The starting design was a 63-residue minibinder that lay against an SgcJ/EcaC family oxidoreductase from an unclassified Brevundimonas, using two helices and an N-terminal loop.

Target sequence: MFACDPATVVDQQIAAWRARDAEAFAAFYAPDAVIADFPATVTSTGREEIQTRYARNFARSPADLQLSIKTRIVSGEYVIDEEVLTAGRGQIEAVVVYRVQECLITRADMLPSQMRPRAPEAGQ

Starting binder sequence: MDEQFSFLSEKSQKRLLELAKEIAKEFGDTKVYSKVSDYPESFLGNAFFQALAEQEEDERKAQ

In silico complex, binder last:
């Protein structure tokens, strides 16, 4: 298995996210990586800013916050994830498009999220 | 338009806006947004979960 497989890179940064390890998380992003809200609003530029952002996000996150991948499409350098975040009675659904080049995420584009009550029939 | 958040009480919707603003300031964003939905997505998630948790606590105490 190649260490540079795009889906594997995205899974590794998700594992760092689950560990609440902002430094490890940001290390999967290129030094000049961009995180943007679709279609083009840049919200973070560079690995250092991404690390600071996620350190702050983790500090505010509920202890029971969980992330799951509902649907994934892999196409060349791109990994497209339908992410579901849950905590308490709430959930957030969002699609993220990752571009992975040379074993690092160079760009993540976040489509508008849907924030709503947690779906009761899922049970999980 | 805050239709996405209509399931939250009016108090919780105002709290969500306050939290989003507070989080945006932590990232150096001093722009004033009039609606929750105008904030960048990176500021909204934790604000949402925190506002909802506070509403849940308020509802529990009211019983």
């Amino acid at each position: 298995m190649f260490a540079c497989d795009p889906a594997t890179v995205v899974d590794q940064q998700i594992a760092a996210w689950r560990a609440r390890d902002a430094e490890a998380f940001a290390a999967f992003y290129a030094p000049d990586a961009v995180i943007a809200d679709f279609p083009a609003t840049v919200t973070s530029t560079g690995r250092e800013e991404i690390q600071t952002r996620y350190a702050r996000n983790f500090a505010r996150s509920p202890a029971d916050l969980q992330l799951s991948i509902k649907t994934r499409i892999v196409s060349g350098e791109y990994v497209i994830d339908e992410e579901v975040l849950t905590a308490g009675r709430g959930q957030i659904e969002a699609v993220v498009v990752y571009r992975v080049q040379e074993c690092l995420i160079t760009r993540a584009d976040m489509l508008p999220s849907q924030m709503r009550p947690r779906a009761p029939e899922a049970g999980q | 338009m805050d239709e996405q958040f209509s399931f939250l009480s009016e108090k919780s919707q105002k709290r969500l806006l306050e939290l989003a603003k507070e989080i945006a300031k932590e990232f150096g964003d001093t722009k004033v947004y009039s609606k929750v939905s105008d904030y960048p997505e990176s500021f909204l998630g934790n604000a949402f979960f925190q506002a909802l948790a506070e509403q849940e606590e308020d509802e529990r105490k009211a019983q």

All structures and effects on binding described here were computed, so they are plausible estimates rather than measurements.

The binder's second helix made most of the interface. Its Phe49 sat in a patch that included target Pro62, Leu65, Leu85 and Ile92, while its Phe48 rested against target Gly90, Ile92, Met115 and Arg116. Farther along, binder Glu56 and Glu59 formed salt bridges with target Arg89. In the first helix, binder Ile23, Glu26 and Phe27 faced a positively charged target helix bearing Arg53, Arg56 and Arg60. The binder's N-terminal loop gathered around target Met115.

## Trial 1: S42P

After S42P, the predicted interface was about as stable as that of the starting design, which served as the reference until a variant surpassed it. Binder Ser42, in the second helix, had only grazed target Thr43, Arg53 and Asn57. Proline leaned against Arg53, but this uncharged contact brought no evident benefit and was not kept.

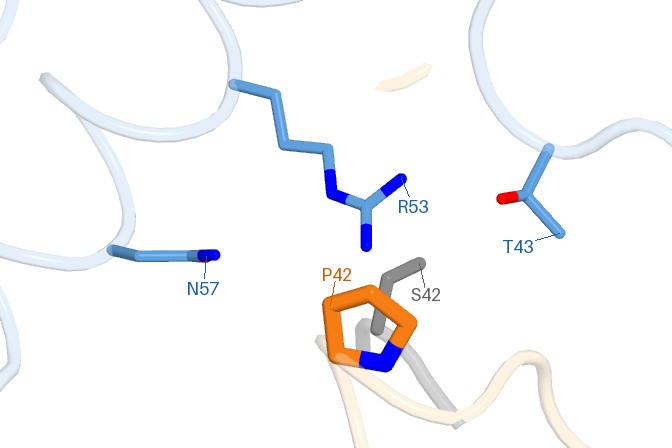
S42P beside target Thr43, Arg53 and Asn57, with the old side chain in gray, the new one in orange and target residues in blue. In every panel, a dashed line is a polar contact in that particular model; only those that persist from model to model count as bonds in the text.

## Trial 2: N46T

The substitution N46T was predicted to be neutral for binding. Binder Asn46 had hydrogen-bonded to target Ser61 and the backbone of Asn57 while lying against Arg60. Threonine lost the Ser61 bond but still bonded to Asn57 and touched Arg60, so another small polar residue apparently did much the same job. The reference kept Asn46.

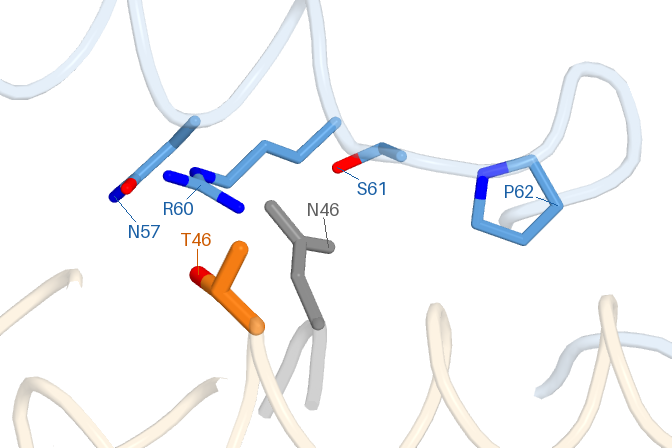
N46T with target Asn57, Arg60, Ser61 and Pro62.

## Trial 3: E26Q, N46G and Q50F

With E26Q, N46G and Q50F together, predicted affinity fell. None of the new residues could be placed reliably, leaving only the old contacts to reason from. Binder Gln26 lacked the charge that had paired with target Arg60, Gly46 had no side chain for hydrogen bonding, and Phe50 replaced a polar residue at the edge of that same arginine. Any of these could have contributed, and all were dropped.

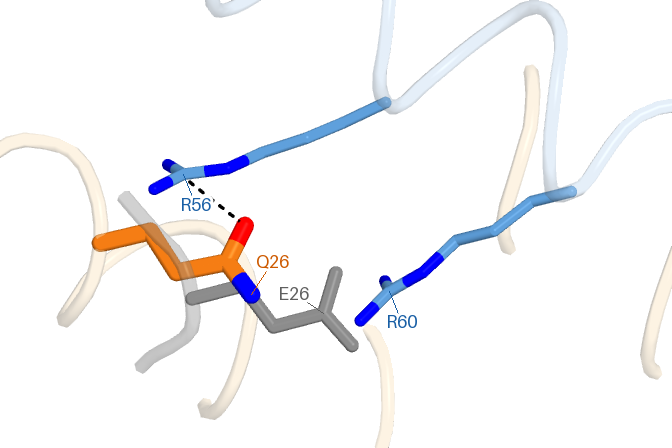
E26Q with target Arg56 and Arg60.

## Trial 4: F49D

The binder carrying F49D was predicted to underperform the reference by a wide margin. Binder Phe49 had spanned target Pro62, Leu65 and much of the stretch from Leu85 to Ile92. No trustworthy placement emerged for the aspartate. A short, charged side chain would presumably leave this largely nonpolar patch unfilled and be costly to remove from water. Phenylalanine stayed.

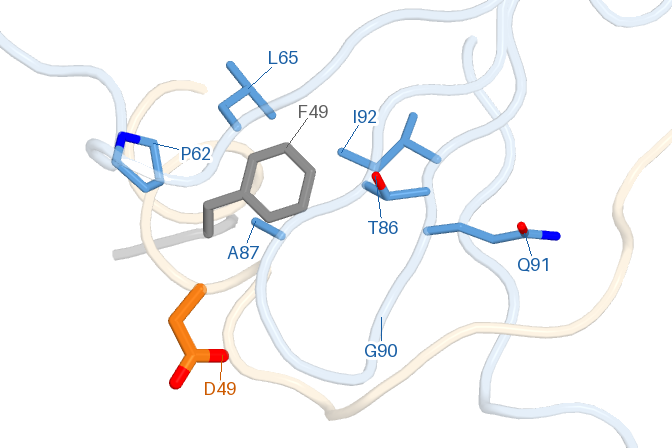
F49D with target Pro62, Leu65, Thr86, Ala87, Gly90, Gln91 and Ile92.

## Trial 5: L44R

L44R left the modelled interface about as stable as before. Binder Leu44 had rested on target Met115, and arginine did likewise, probably because the hydrocarbon stem of its side chain can stand in for leucine. Binder Phe7 lost its own contact with Met115. With no net gain, the reference was unchanged.

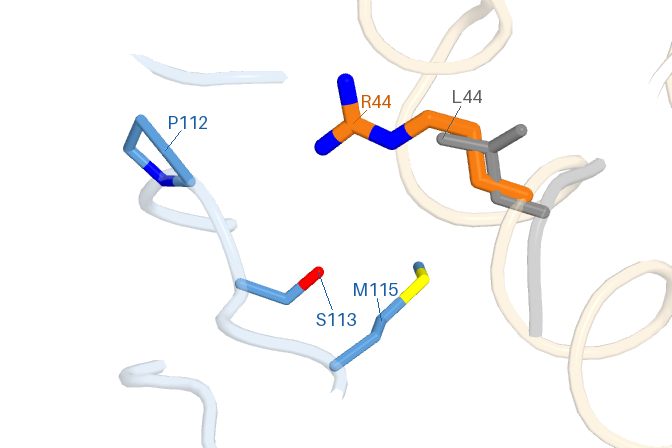
L44R with target Pro112, Ser113 and Met115.

## Trial 6: F43V and L52V

The pair F43V and L52V was predicted to stabilize binding. Binder position 43 had no persistent target contact before or after. Binder Leu52 had touched target Arg89, and the shorter valine lay against both Arg89 and Gly90. Nearby, binder Asn46 gained a hydrogen bond to target Asn57, and binder Phe48 reached target Gln91. The second helix may have seated more closely, though neither substitution was tested alone. Both entered the new reference.

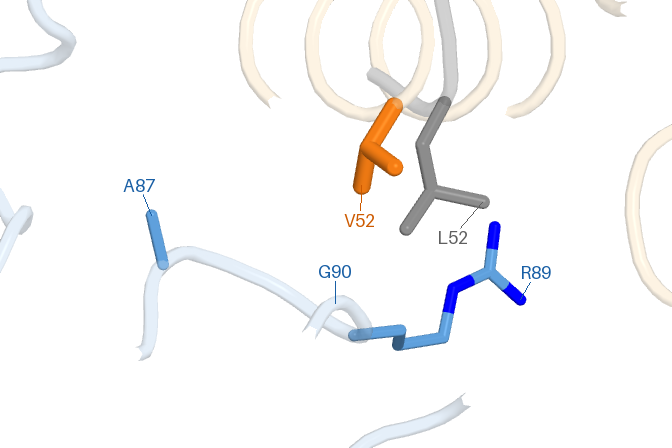
L52V with target Ala87, Arg89 and Gly90.

## Trial 7: F27E, E41L and G45A

Predicted affinity rose with F27E, E41L and G45A. Binder Phe27 had lain against target Arg53 and Arg56. Glutamate preserved that packing and added salt bridges to Arg53, Arg56 and Arg60, a natural match for this basic helix.

Binder Leu41 gave up the glutamate's hydrogen bonds to target Ser113, but kept the backbone bond to target Asp37 and the packing against Met110. Binder Ala45, like glycine, only brushed target Ile92 and Met115. Charge pairing was an attractive explanation, but the gain belonged to the whole set, which was carried forward as the reference.

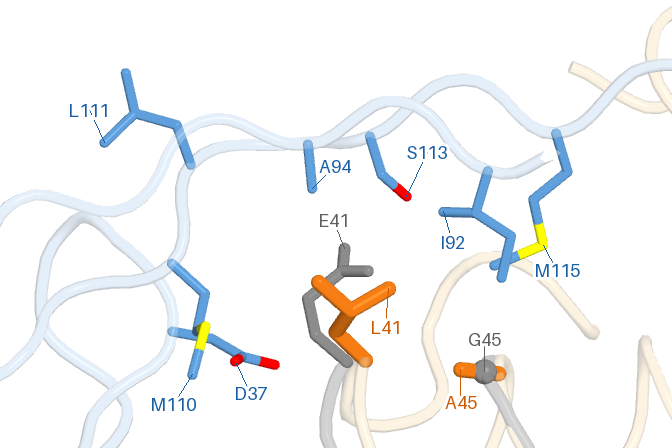
E41L and G45A with target residues including Asp37, Ile92, Met110, Ser113 and Met115.

## Trial 8: E27R

With E27R, the binder fell far behind the reference in predicted binding. The salt bridges from binder position 27 vanished, and the new arginine sat close to the like charge of target Arg53. A new salt bridge from binder Glu22 to target Arg60 and added hydrogen bonds elsewhere did not compensate. As a single substitution, this was good evidence that charge mattered here, and Glu27 was retained.

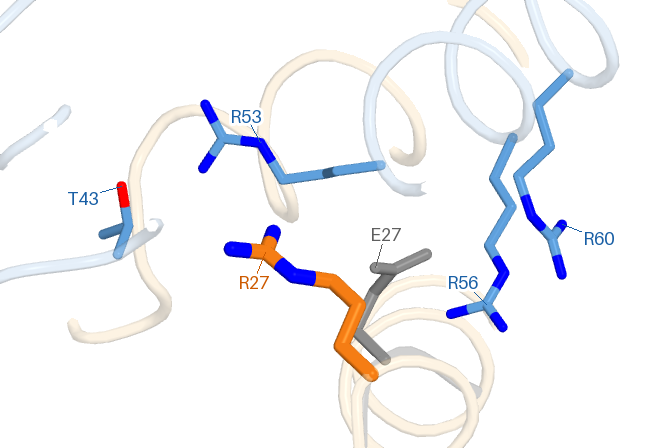
E27R with target Thr43, Arg53, Arg56 and Arg60.

## Trial 9: S42D

The predicted interface became more stable after S42D. Where binder Ser42 had scarcely reached target Asn57, aspartate packed against it, hydrogen-bonded to it and formed a salt bridge with target Arg53. Binder Glu27 gave up its own bridge to Arg53, while binder Leu41 gained contact with target Asp37 and Pro112. Proline had also touched Arg53, without benefit, which suggested that the polar interactions were what counted. This variant became the reference.

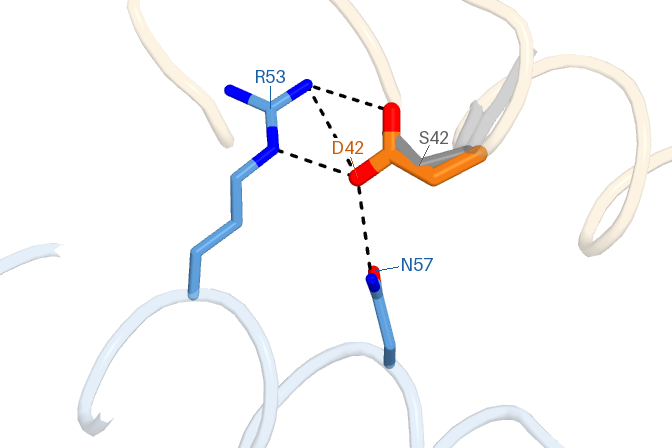
S42D with target Arg53 and Asn57.

## Trial 10: P40K and D42T

Together, P40K and D42T were predicted to be strongly destabilizing. Binder Pro40, in the loop before the second helix, had made little contact. Lysine reached target Thr43 but brought positive charge near Arg53. Binder Thr42 touched target Met110 in place of the aspartate's bonds to Arg53 and Asn57, and binder Glu27 lost its bridge to target Arg56. Both substitutions plausibly worsened the charge match, and neither was kept.

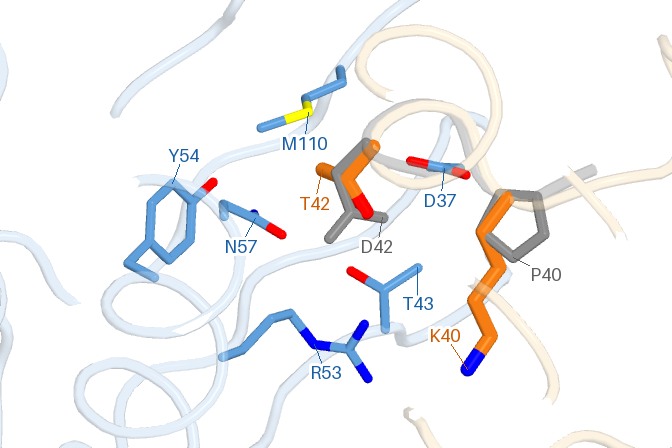
D42T and P40K with target Asp37, Thr43, Arg53, Tyr54, Asn57 and Met110.

## Trial 11: P40V and V43D

Computed affinity went down with P40V and V43D. Binder Val40 met target Thr43, and binder Asp43 formed a salt bridge with target Arg53, which the valine it replaced had only skimmed. Binder Glu27 also regained its bridge to Arg53. However, binder Asp42 lost its bonds to Arg53 and Asn57 and turned to target Tyr54 and Met110. The added acid may have competed for an arginine that was already well paired. The reference stood.

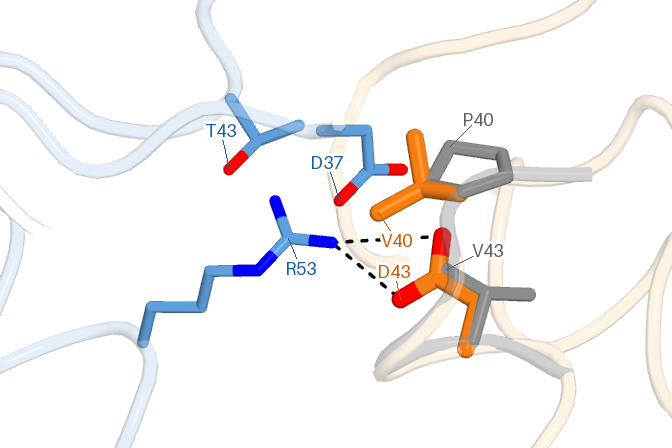
P40V and V43D with target Asp37, Thr43 and Arg53.

## Trial 12: Q4E, P40Y and L41H

The binder with Q4E, P40Y and L41H underperformed the reference in the prediction. Binder Glu4 kept the glutamine's hydrogen bond to the backbone of target Met115, and binder Tyr40 lay across target Thr41 and Thr43. Binder His41 kept the backbone bond to target Asp37 and contact with Met110, but lost leucine's packing against Asp37 and Pro112. That loss may have mattered, although binder Glu27 and Asp29 gained bridges to target Arg53, so the contacts gave no clear explanation. The set was discarded.

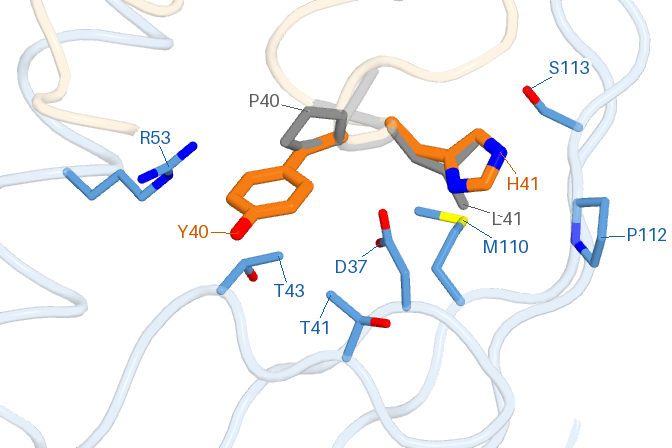
L41H and P40Y with target residues including Asp37, Thr41, Thr43, Met110 and Pro112.

## Trial 13: D42H, N46Y and F48Y

After D42H, N46Y and F48Y, the modelled interface was much less stable. Binder His42 hydrogen-bonded to target Arg53 but lost the salt bridge and the contact with Asn57. Binder Tyr46 spread over target Asn57, Arg60 and Ser61, while binder Tyr48 kept the ring's packing and bonded to the backbone of target Arg116. Removing Asp42 was a likely cost, though the tyrosines could not be cleared of blame. None was adopted.

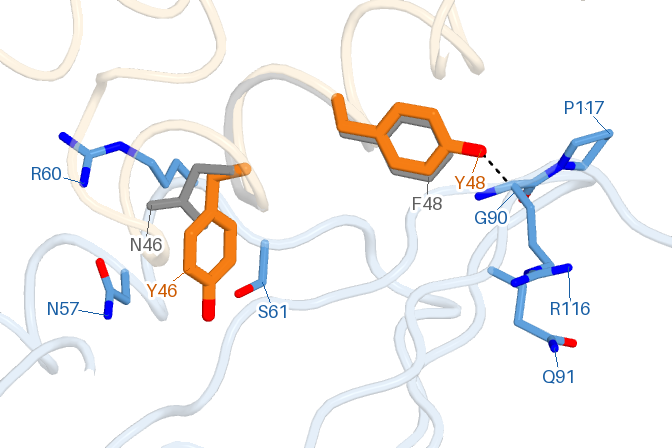
F48Y and N46Y with target residues including Asn57, Arg60, Ser61, Gly90 and Arg116.

## Trial 14: F5S, N46H and E56D

The combination of F5S, N46H and E56D was predicted to destabilize binding. Binder Ser5 lost the phenylalanine's contact with target Met115. Binder Asp56, a carbon shorter than glutamate, kept the salt bridge to target Arg89 but neither the bond to its backbone nor the packing against Gly88 and Arg89. These losses apparently outweighed any benefit from the hydrogen bonds of binder His46 to target Asn57 and Ser61. The reference remained.

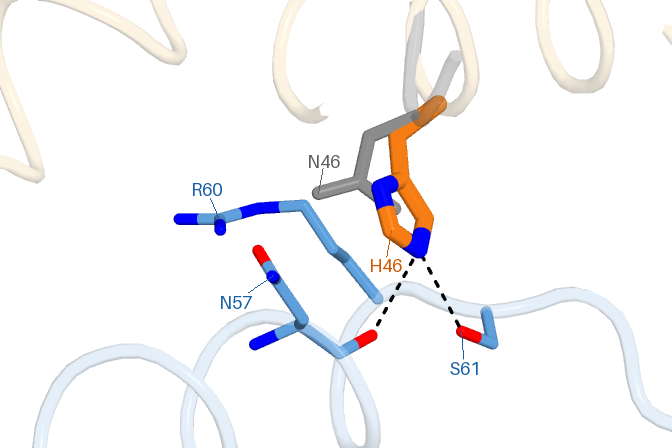
N46H with target Asn57, Arg60 and Ser61.

## Trial 15: A45L, Q50F and E56Q

With A45L, Q50F and E56Q, expected affinity dropped sharply. Binder Gln56 kept the packing and backbone bond at target Arg89 but lost the salt bridge. Binder Leu45 reached target Leu85 and Ile92, yet binder Leu41 lost its packing against target Asp37 and Pro112, perhaps because the added bulk shifted the helix. Binder Phe50 found no lasting partner, where glutamine had grazed target Arg60. The causes could not be separated, and the set was left behind.

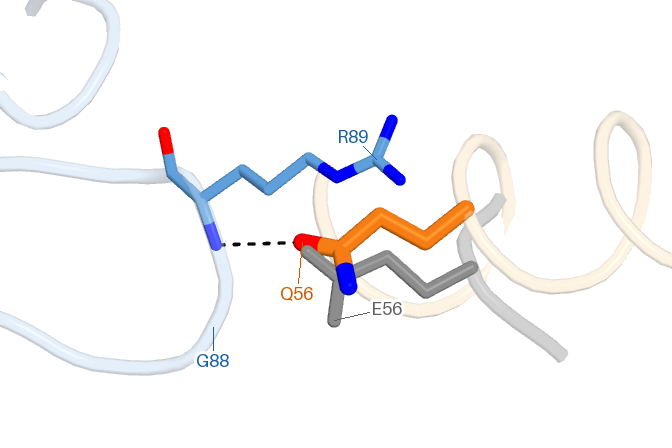
E56Q with target Gly88 and Arg89.

## Trial 16: F48I

The F48I binder was predicted to perform worse than the reference. Isoleucine still touched target Ile92 and Met115, but not Gly90. Binder Val52 also lost target Gly90, and binder Leu41 lost packing against target Asp37 and Pro112. Being hydrophobic was apparently not enough without the reach of the flat ring, so Phe48 stayed.

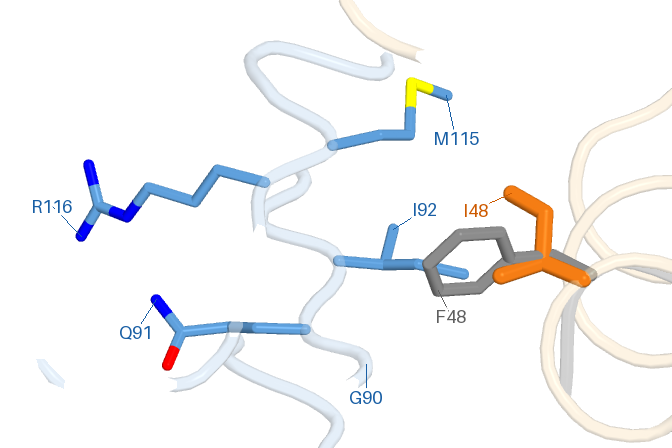
F48I with target Gly90, Gln91, Ile92, Met115 and Arg116.

## The resulting design

The best design was the reference established in trial 9. It carried F27E, E41L, S42D, F43V, G45A and L52V, had a confidently modelled interface, and was predicted to bind far better than the start.

Final binder sequence: MDEQFSFLSEKSQKRLLELAKEIAKEEGDTKVYSKVSDYPLDVLANAFFQAVAEQEEDERKAQ

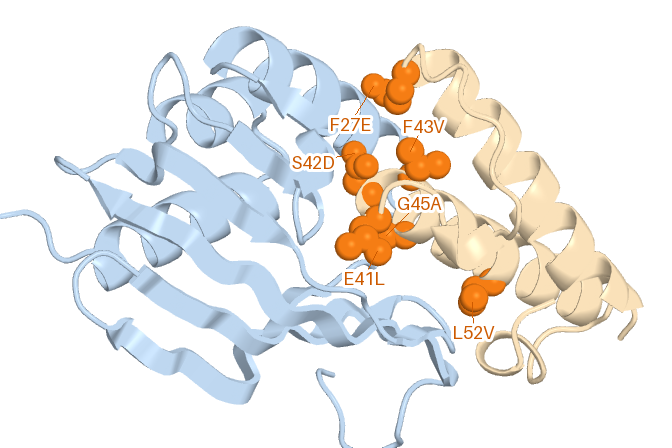
The whole final complex, with the target in pale blue, the binder in pale orange and side chains that differ from the start as orange spheres.

The predictions favored an aromatic center, with binder Phe49 in the patch around target Leu65, Leu85 and Ile92, and binder Phe48 across target Gly90, Ile92 and Met115. Around it they favored well-placed acids: binder Glu26 and Glu27 facing target Arg60, with Glu27 also reaching Arg56, binder Asp42 at target Arg53 and Asn57, and binder Glu56 and Glu59 at target Arg89. Grouped substitutions gave more tentative support to the binder's Phe5, Leu41, Val43 and Val52, a small residue at position 45, and both the length and charge of glutamate at position 56. Binder position 44 tolerated arginine, and position 46 tolerated threonine.

The predictions disfavored positive charge near target Arg53, the loss of either central ring, and combinations that removed binder Asp42 or drew it away from its partners. Extra acids or bulk were not favored when they came at the expense of existing contacts.